# Designing a nanobody against a bacterial DUF1059 domain-containing protein

Target sequence: MTNKISENSNRVKKITCRAMGGACDHEITGETADEMIQKSQQHGMEAVNNGDQAHMEAMEKMKNMSPEDQGKFGEDFKNKFDSLSDA

Starting nanobody, numbered sequentially along the chain: EVQLVESGGGVVQPGGSLRLSCVASRIITNLFNMAWYRQTPGNQRDWLATILFGIFTNYADSVKGRFTVSRDNAKNTVYLQMNSLRPEDTALYYCRDLWLNYWGQGTLVTVSS

In silico complex, binder last:
Amino acid sequence: MTNKISENSNRVKKITCRAMGGACDHEITGETADEMIQKSQQHGMEAVNNGDQAHMEAMEKMKNMSPEDQGKFGEDFKNKFDSLSDA
Amino acid sequence: EVQLVESGGGVVQPGGSLRLSCVASRIITNLFNMAWYRQTPGNQRDWLATILFGIFTNYADSVKGRFTVSRDNAKNTVYLQMNSLRPEDTALYYCRDLWLNYWGQGTLVTVSS
């Protein structure tokens, strides 16, 4: 049986903006789920500041989600963090 | 570990106004995806307002037209402007980072004659 445990806690995970519900292929990376969530928020804010139409449409759709669904989005991302691709 | 801190609560007469503030004590949250809630004794927290990315806002019907959520980018602060206050608005008010699911400790608003 192959030992599946790696003690390397420095592994960086990646996901695209599009895979998180955004509108582009920008790659978000992080060593923790919270770090990646914060980077996703910052990327979204930058897109708004730049007037990016596609991101603003995606965010308008997010606005219509209930607060419970917004919280579930973050919770689900945290739960799947370990299964994300390595950067 | 992220600390959200609400302030601005107090005692006000019916018809009055208050502005609540929410700040982060750590740099790992920029207050981009925030919501306000309130809680009365014996009840669950009620959602009031959401602001996403500083500009996309939504409100519960019970406060629409009276409450306004906003974000000040320079101060990294989220506000809840509460106008035309009523006794039923008396509650403990909380801010929440929606995606990170961090909550503040609450600030008390009392509306009484």

All structures and outcomes here are computed predictions, and none has been tested experimentally.

## The flanking loops and their aliphatic and aromatic contacts

Step 1 made the edits p.Ile27Tyr and p.Tyr102Arg, and the modelled interface was about as good as before. In CDR1, Tyr27 lost the backbone hydrogen bond to target Gln38. In CDR3, Arg102 replaced a hydrogen bond to target Asp34 with a salt bridge but sat near target Lys78, so repulsion may have offset the attraction. The starting sequence remained the working design.

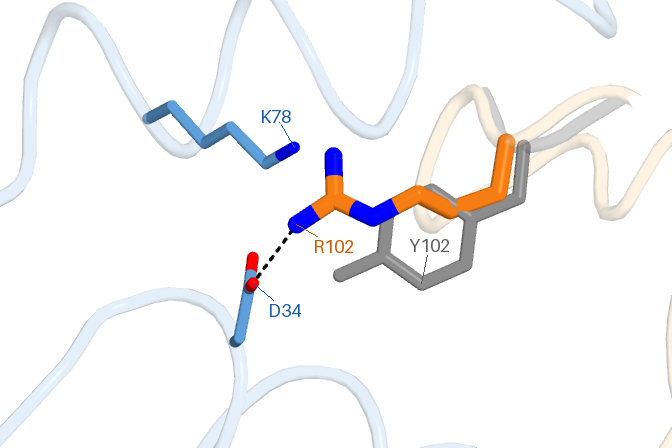
The p.Tyr102Arg edit beside Asp34 and Lys78, with the old side chain gray, the new one orange and target residues blue. Throughout, dashed lines are the polar contacts of just the one model drawn; the text follows the consensus of the predictions, so the two can differ.

Step 2, p.Phe53Val with p.Leu100Ile, was strongly disfavored by the calculation. Phe53 in CDR2 had rested against target Gln41, Gly44, Met45 and Met59, while Leu100 in CDR3 had contacted target Asp34, Ile37 and Lys78. The variant could not be placed reliably, perhaps because the beta-branched replacements filled these sites poorly.

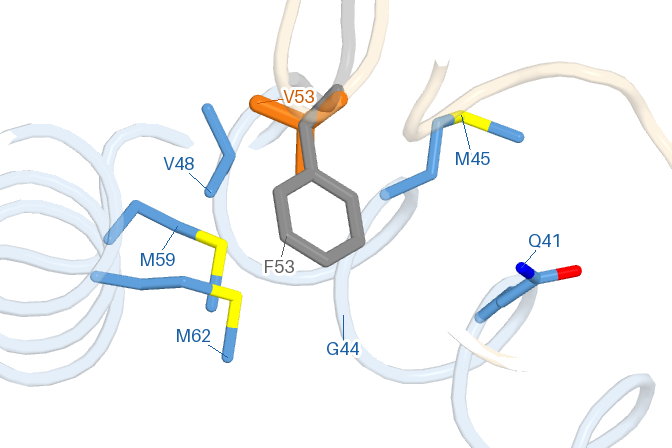
The p.Phe53Val edit near target Gln41, Met45 and Met59.

Step 3 combined p.Asn30Lys and p.Gly54Asp, which were predicted to improve binding. Residue 30 in CDR1 still only grazed target Gln38 and Gln42, and residue 54 in CDR2 still had no stable partner, so their contacts did not explain the gain. Elsewhere, binder Thr29 gained hydrogen bonds to Gln38, and Tyr102 settled against Asp34. Both edits entered the working design.

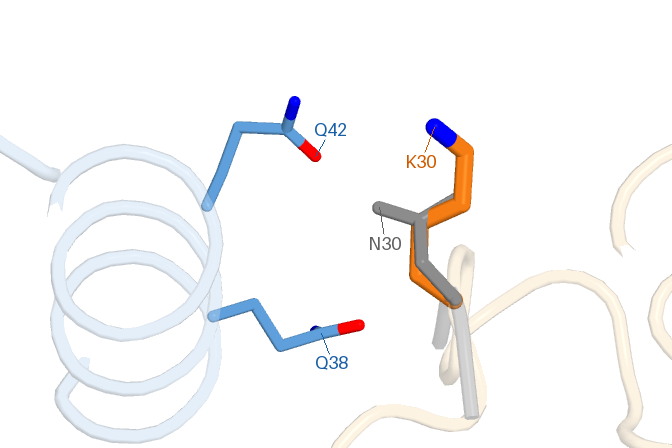
The p.Asn30Lys edit near target Gln38 and Gln42.

## The surface around target Gln41 and Met62

With p.Thr29Lys and p.Trp99Leu in step 4, the modelled interface improved. Lys29 kept the backbone bond to target Gln38 and leaned on that residue in place of threonine's other hydrogen bond. Leu99 in CDR3 retained contact with target Ile37, Gln41, Met62 and Gln70, but gave up Phe73 and the hydrogen bond to Gln70. A compact hydrophobic side chain may have seated more easily than an indole. Both edits were kept.

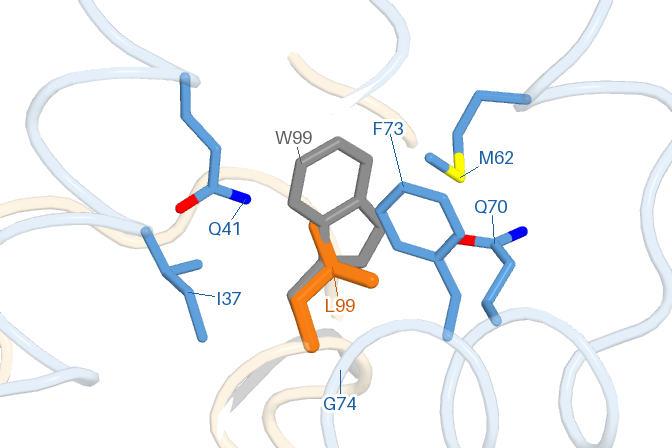
The p.Trp99Leu edit among target Ile37, Gln41, Met62, Gln70 and Phe73.

Step 5 introduced p.Lys30Asn, p.Asn33Thr, p.Asn58Glu and p.Leu99Ser, and the calculation disfavored the set. Ser99 traded leucine's broad packing for a hydrogen bond to target Gln41, probably leaving a greasy patch underfilled. Thr33 in CDR1 also bonded to Gln41, abandoning target Gln70. Asn30 lost the bond that Lys30 had by then formed with target Gln42, and Glu58 in CDR2 lost a faint contact with target Lys63.

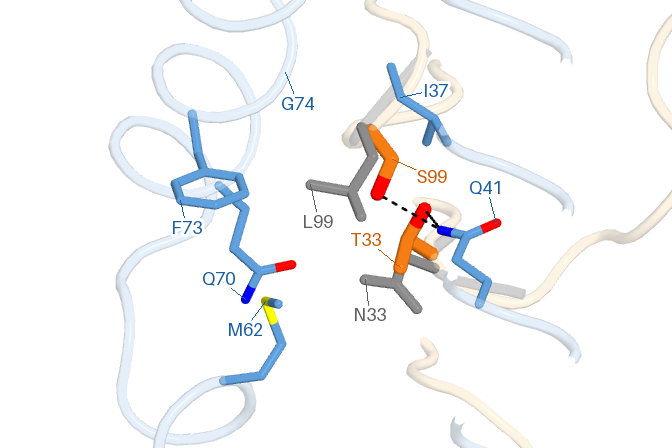
The p.Leu99Ser and p.Asn33Thr edits near target Ile37, Gln41, Met62 and Gln70.

In step 6, p.Lys30Arg, p.Phe32Ala, p.Leu52Gln and p.Leu98Tyr were predicted to impair binding severely. Phe32 in CDR1 had covered target Gln41, Gln42 and Met45, whereas alanine hardly reached Gln41. Arg30 swapped the Gln42 bond for contact with Met45. Gln52 in CDR2 left target Met59 and Met62 and bonded to Gln70 and the Lys63 backbone, while Tyr98 in CDR3 added a backbone bond to target Gly71. The new polar links apparently could not repay the lost hydrophobic packing.

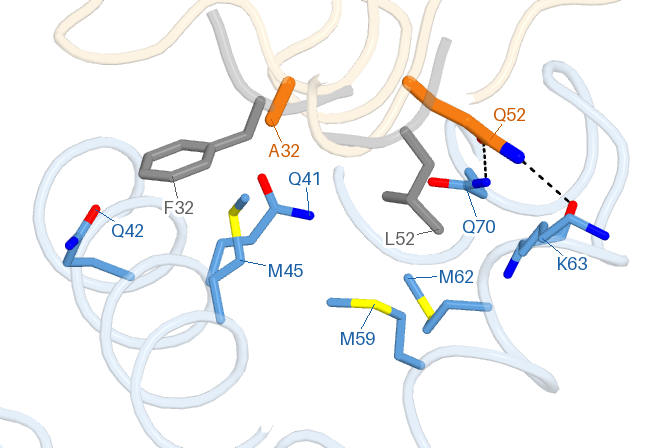
The p.Leu52Gln and p.Phe32Ala edits near target Met45, Met59, Met62 and Lys63.

Step 7 paired p.Asn33Lys with p.Leu100Val, and the modelled interface deteriorated sharply, leaving no trustworthy pose. Asn33 had bonded to target Gln70, and Leu100 had lain against target Asp34, Ile37 and Gln38. Lysine may have been too long for the first role, or valine too short for the second.

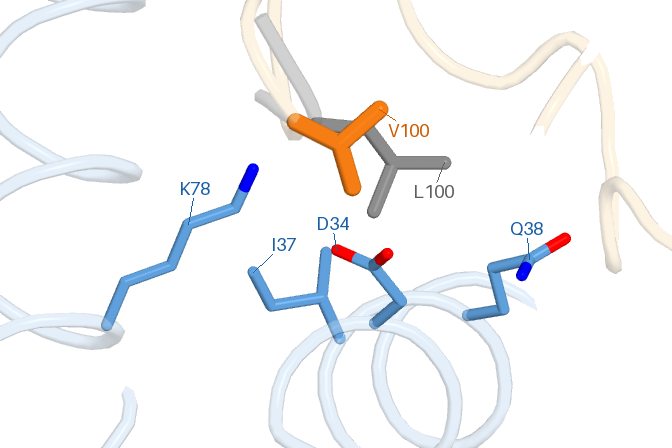
The p.Leu100Val edit, laid onto the earlier pose, near target Asp34, Ile37, Gln38 and Lys78.

## CDR2 and the loops beside it

Step 8 brought p.Lys29Gly, p.Leu52Thr, p.Ile55Gly and p.Asp97Glu, a combination the calculation favored. Glu97 in CDR3, one methylene longer than aspartate, reached target Gln41 and formed a hydrogen bond. The other edits shed contacts: Gly29 left target Gln38, Thr52 kept only Lys63, and Gly55 in CDR2 no longer touched Met59. Binder Ile28 took over at Gln38 from residues 27 and 29 and also met target Glu35. Smaller side chains may have let the loops resettle, though no edit could be credited alone. All four were carried forward.

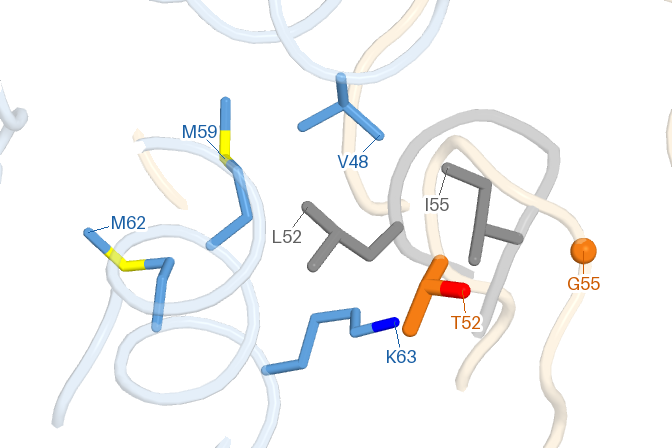
The p.Leu52Thr and p.Ile55Gly edits near target Val48, Met59, Met62 and Lys63.

Step 9 tested p.Lys30Arg, p.Asp54Gly, p.Glu97Asp and p.Leu99Trp, which together were predicted to impair binding. Gly54 removed the salt bridge that Asp54 now made with target Lys63, and Asp97 fell short of bonding to Gln41. Binder Ile28 also lost its Glu35 contact and Gln38 bond. Arg30 added contact with Met45 and Trp99 regained its bond to Gln70, but these gains seemingly did not compensate.

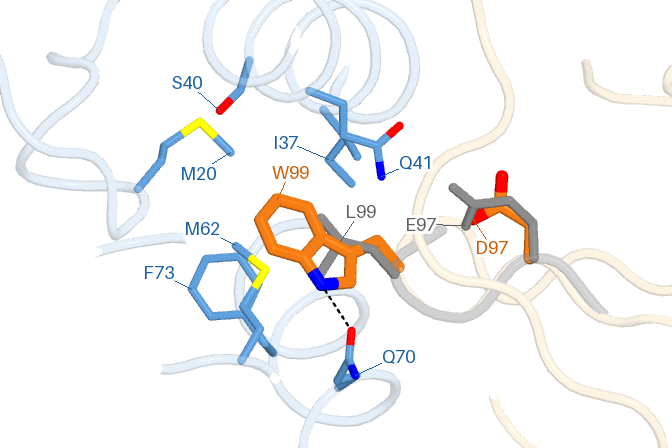
The p.Leu99Trp and p.Glu97Asp edits near target Ile37, Gln41, Gln70 and Phe73.

## CDR1 and CDR3 on the target's helices

The calculation heavily disfavored step 10: p.Ile28Val, p.Gly29Ala, p.Phe32Gly and p.Leu98Phe. No dependable pose emerged. Phe32 had spanned target Gln41, Met45, Met59 and Met62, so removing its ring was a plausible cause. However, the edits also altered Ile28 at Gln38, the flexible glycine next to it, and Leu98 against target Pro67 and Gln70.

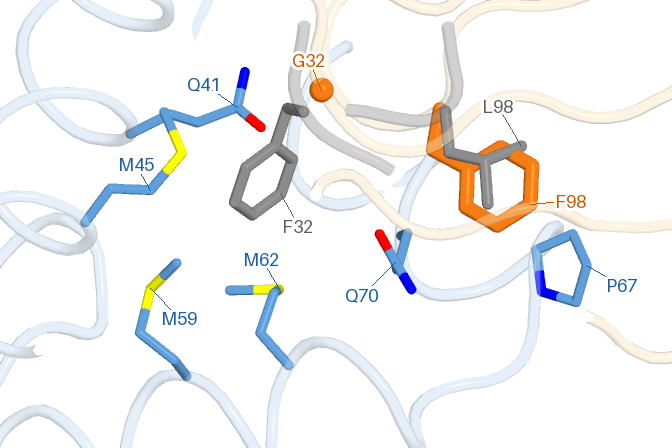
The p.Leu98Phe and p.Phe32Gly edits near target Met45, Met59, Met62, Pro67 and Gln70.

After p.Asn33Gln, p.Phe53Ile, p.Leu98Ile and p.Leu100Arg in step 11, the modelled interface deteriorated greatly. Gln33 lost the bond to target Gln70, and Ile53 held Met45 but not Val48 or Met59. Ile98 lost the Gly71 backbone bond that Leu98 had acquired. Arg100 dropped Gln38 and put a positive charge near target Lys78. Even the conservative swaps thus came with lost contacts, suggesting that shape mattered as well as polarity.

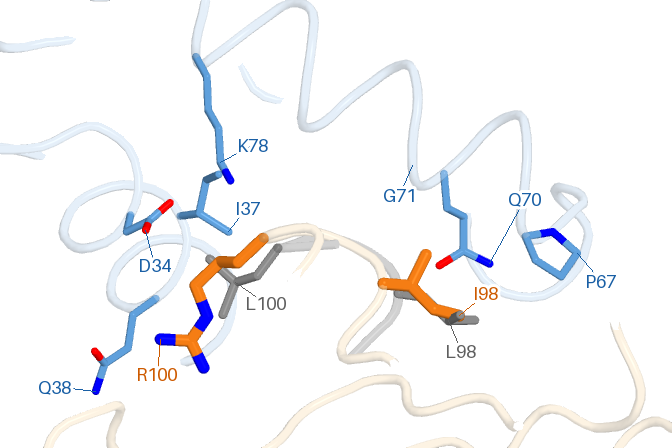
The p.Leu100Arg and p.Leu98Ile edits near target Ile37, Pro67, Gly71 and Lys78.

Step 12, p.Leu99Tyr plus p.Leu100Ile, was predicted to impair binding greatly. Both residues kept their target partners, and Tyr99 even added a hydrogen bond to the backbone of target Met20. The contacts left this result unexplained, although a bulkier ring or earlier branching could have strained the fit.

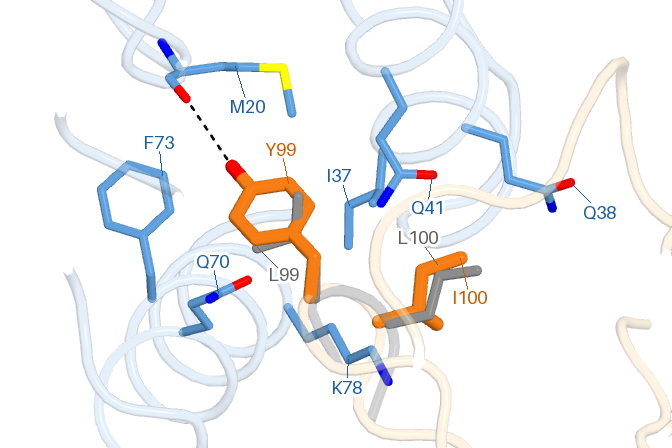
The p.Leu99Tyr and p.Leu100Ile edits near target Met20, Ile37, Phe73 and Lys78.

Step 13 applied p.Phe32His, p.Asn33Arg, p.Asp54Asn and p.Leu99Thr and was strongly disfavored, with no credible placement on the target. Two hydrophobic residues that had contacted target Met62 became more polar, the Gln70 partner became long and charged, and the charge paired with Lys63 disappeared. Any of these could have contributed.

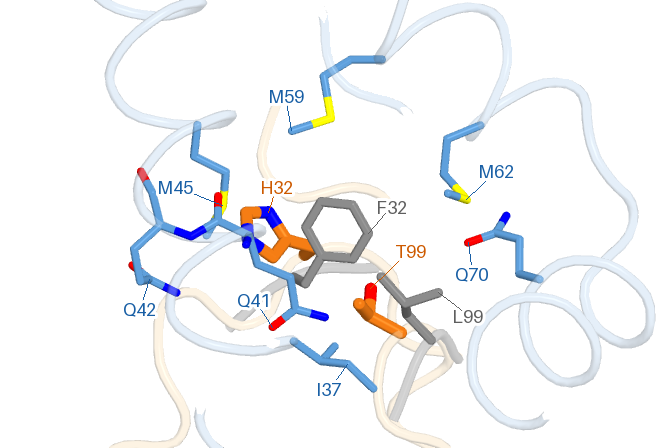
The p.Leu99Thr and p.Phe32His edits, laid onto the earlier pose, near target Ile37, Gln41, Met45 and Met62.

The modelled interface deteriorated in step 14, with p.Gly29Thr and p.Thr52Ser. Ser52 still touched target Lys63, while Thr29 lost glycine's faint contact with Gln42. Binder Ile28 came away from Glu35 and Gln38, and Asp54 approached the like-charged target Glu60. These small edits seemed to act by shifting their neighbors.

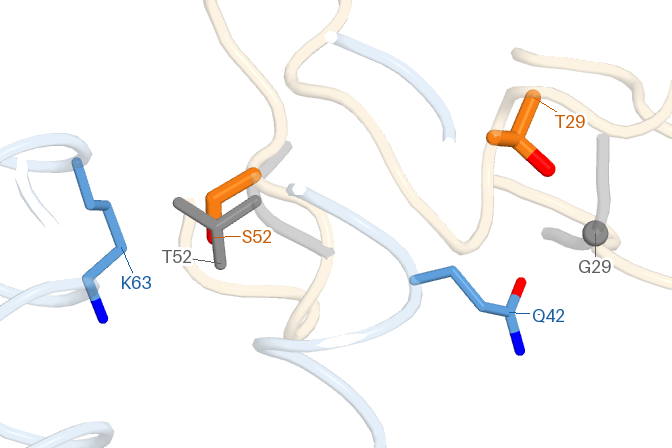
The p.Thr52Ser and p.Gly29Thr edits near target Gln42 and Lys63.

Step 15 comprised p.Ile27Leu, p.Phe32Arg, p.Arg96Leu and p.Leu99Arg, which were predicted to impair binding drastically. The pose became uncertain. Ile27 and Arg96 (in CDR3) had only brushed the target, so the likelier problem was placing charges where Phe32 and Leu99 had covered its methionines, Ile37 and Phe73.

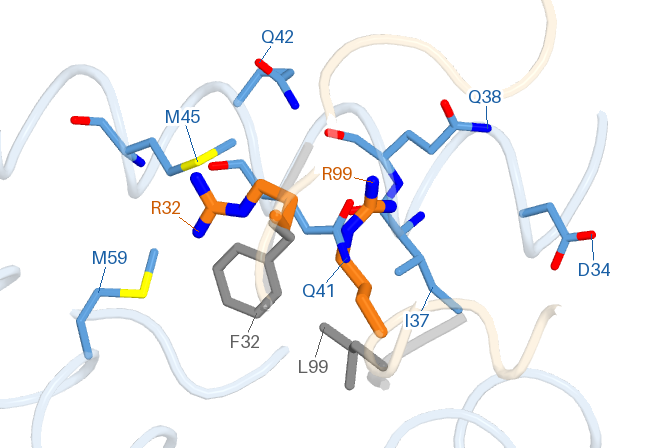
The p.Phe32Arg and p.Leu99Arg edits, laid onto the earlier pose, near target Ile37, Gln41, Met45 and Met59.

In step 16, p.Gly29Ser and p.Leu100Tyr were strongly disfavored and gave no reliable pose. Gly29 had scarcely touched the target, whereas Leu100 had fitted against Asp34, Ile37 and Gln38 and made a backbone bond to Lys78. Tyrosine may have been too bulky there, though serine could also have disturbed CDR1.

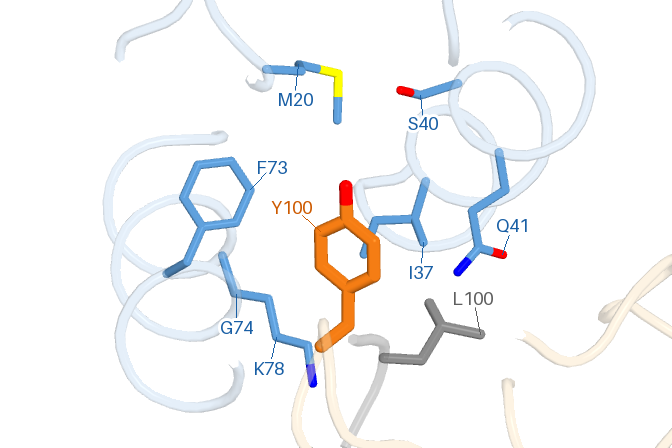
The p.Leu100Tyr edit near target Ile37, Phe73 and Lys78.

## What the predictions favor for this target

The working design from step 8 was the best overall, with a confidently modelled interface and far better predicted binding than the start. It carried p.Thr29Gly, p.Asn30Lys, p.Leu52Thr, p.Gly54Asp, p.Ile55Gly, p.Asp97Glu and p.Trp99Leu.

Final sequence: EVQLVESGGGVVQPGGSLRLSCVASRIIGKLFNMAWYRQTPGNQRDWLATITFDGFTNYADSVKGRFTVSRDNAKNTVYLQMNSLRPEDTALYYCRELLLNYWGQGTLVTVSS

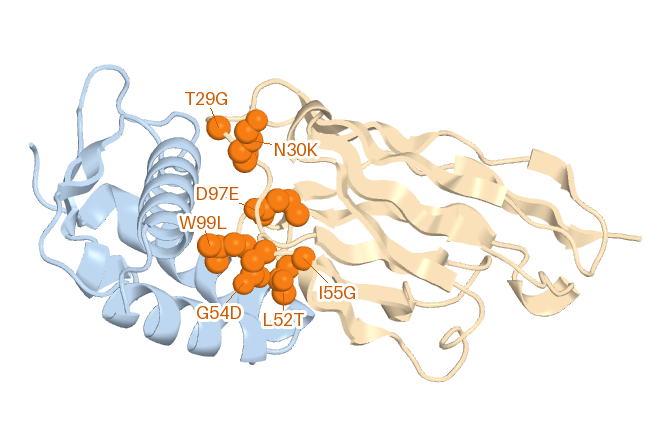
The final complex, with the target pale blue, the binder pale orange and side chains that differ from the start as orange spheres.

The predictions favored hydrophobic cover for the target's helical face. Binder Phe32 and Phe53 lay over Met45 and Met59, and three leucines followed in CDR3: Leu98 on Pro67 and Gln70, Leu99 on Ile37, Met62 and Phe73, and Leu100 beside Ile37. Framework Trp47 also met Pro67.

Polar side chains of suitable reach completed the interface: binder Asn33 to target Gln70, Glu97 to Gln41, Asp54 to Lys63, Asn101 to Glu75 and Tyr102 to Asp34. The backbone around binder Ile28 engaged Gln38 and Gln42, and the best design had small residues at 29, 52 and 55.

Every variant that replaced Phe32, Asn33, Phe53, Leu98 or Leu100 was disfavored, as was each replacement of Leu99. Since edits always came in groups, these were patterns rather than isolated effects. They argued against shrinking the aromatic rings, reshaping the CDR3 leucines, putting charges on the hydrophobic patch, or trading its packing for extra hydrogen bonds.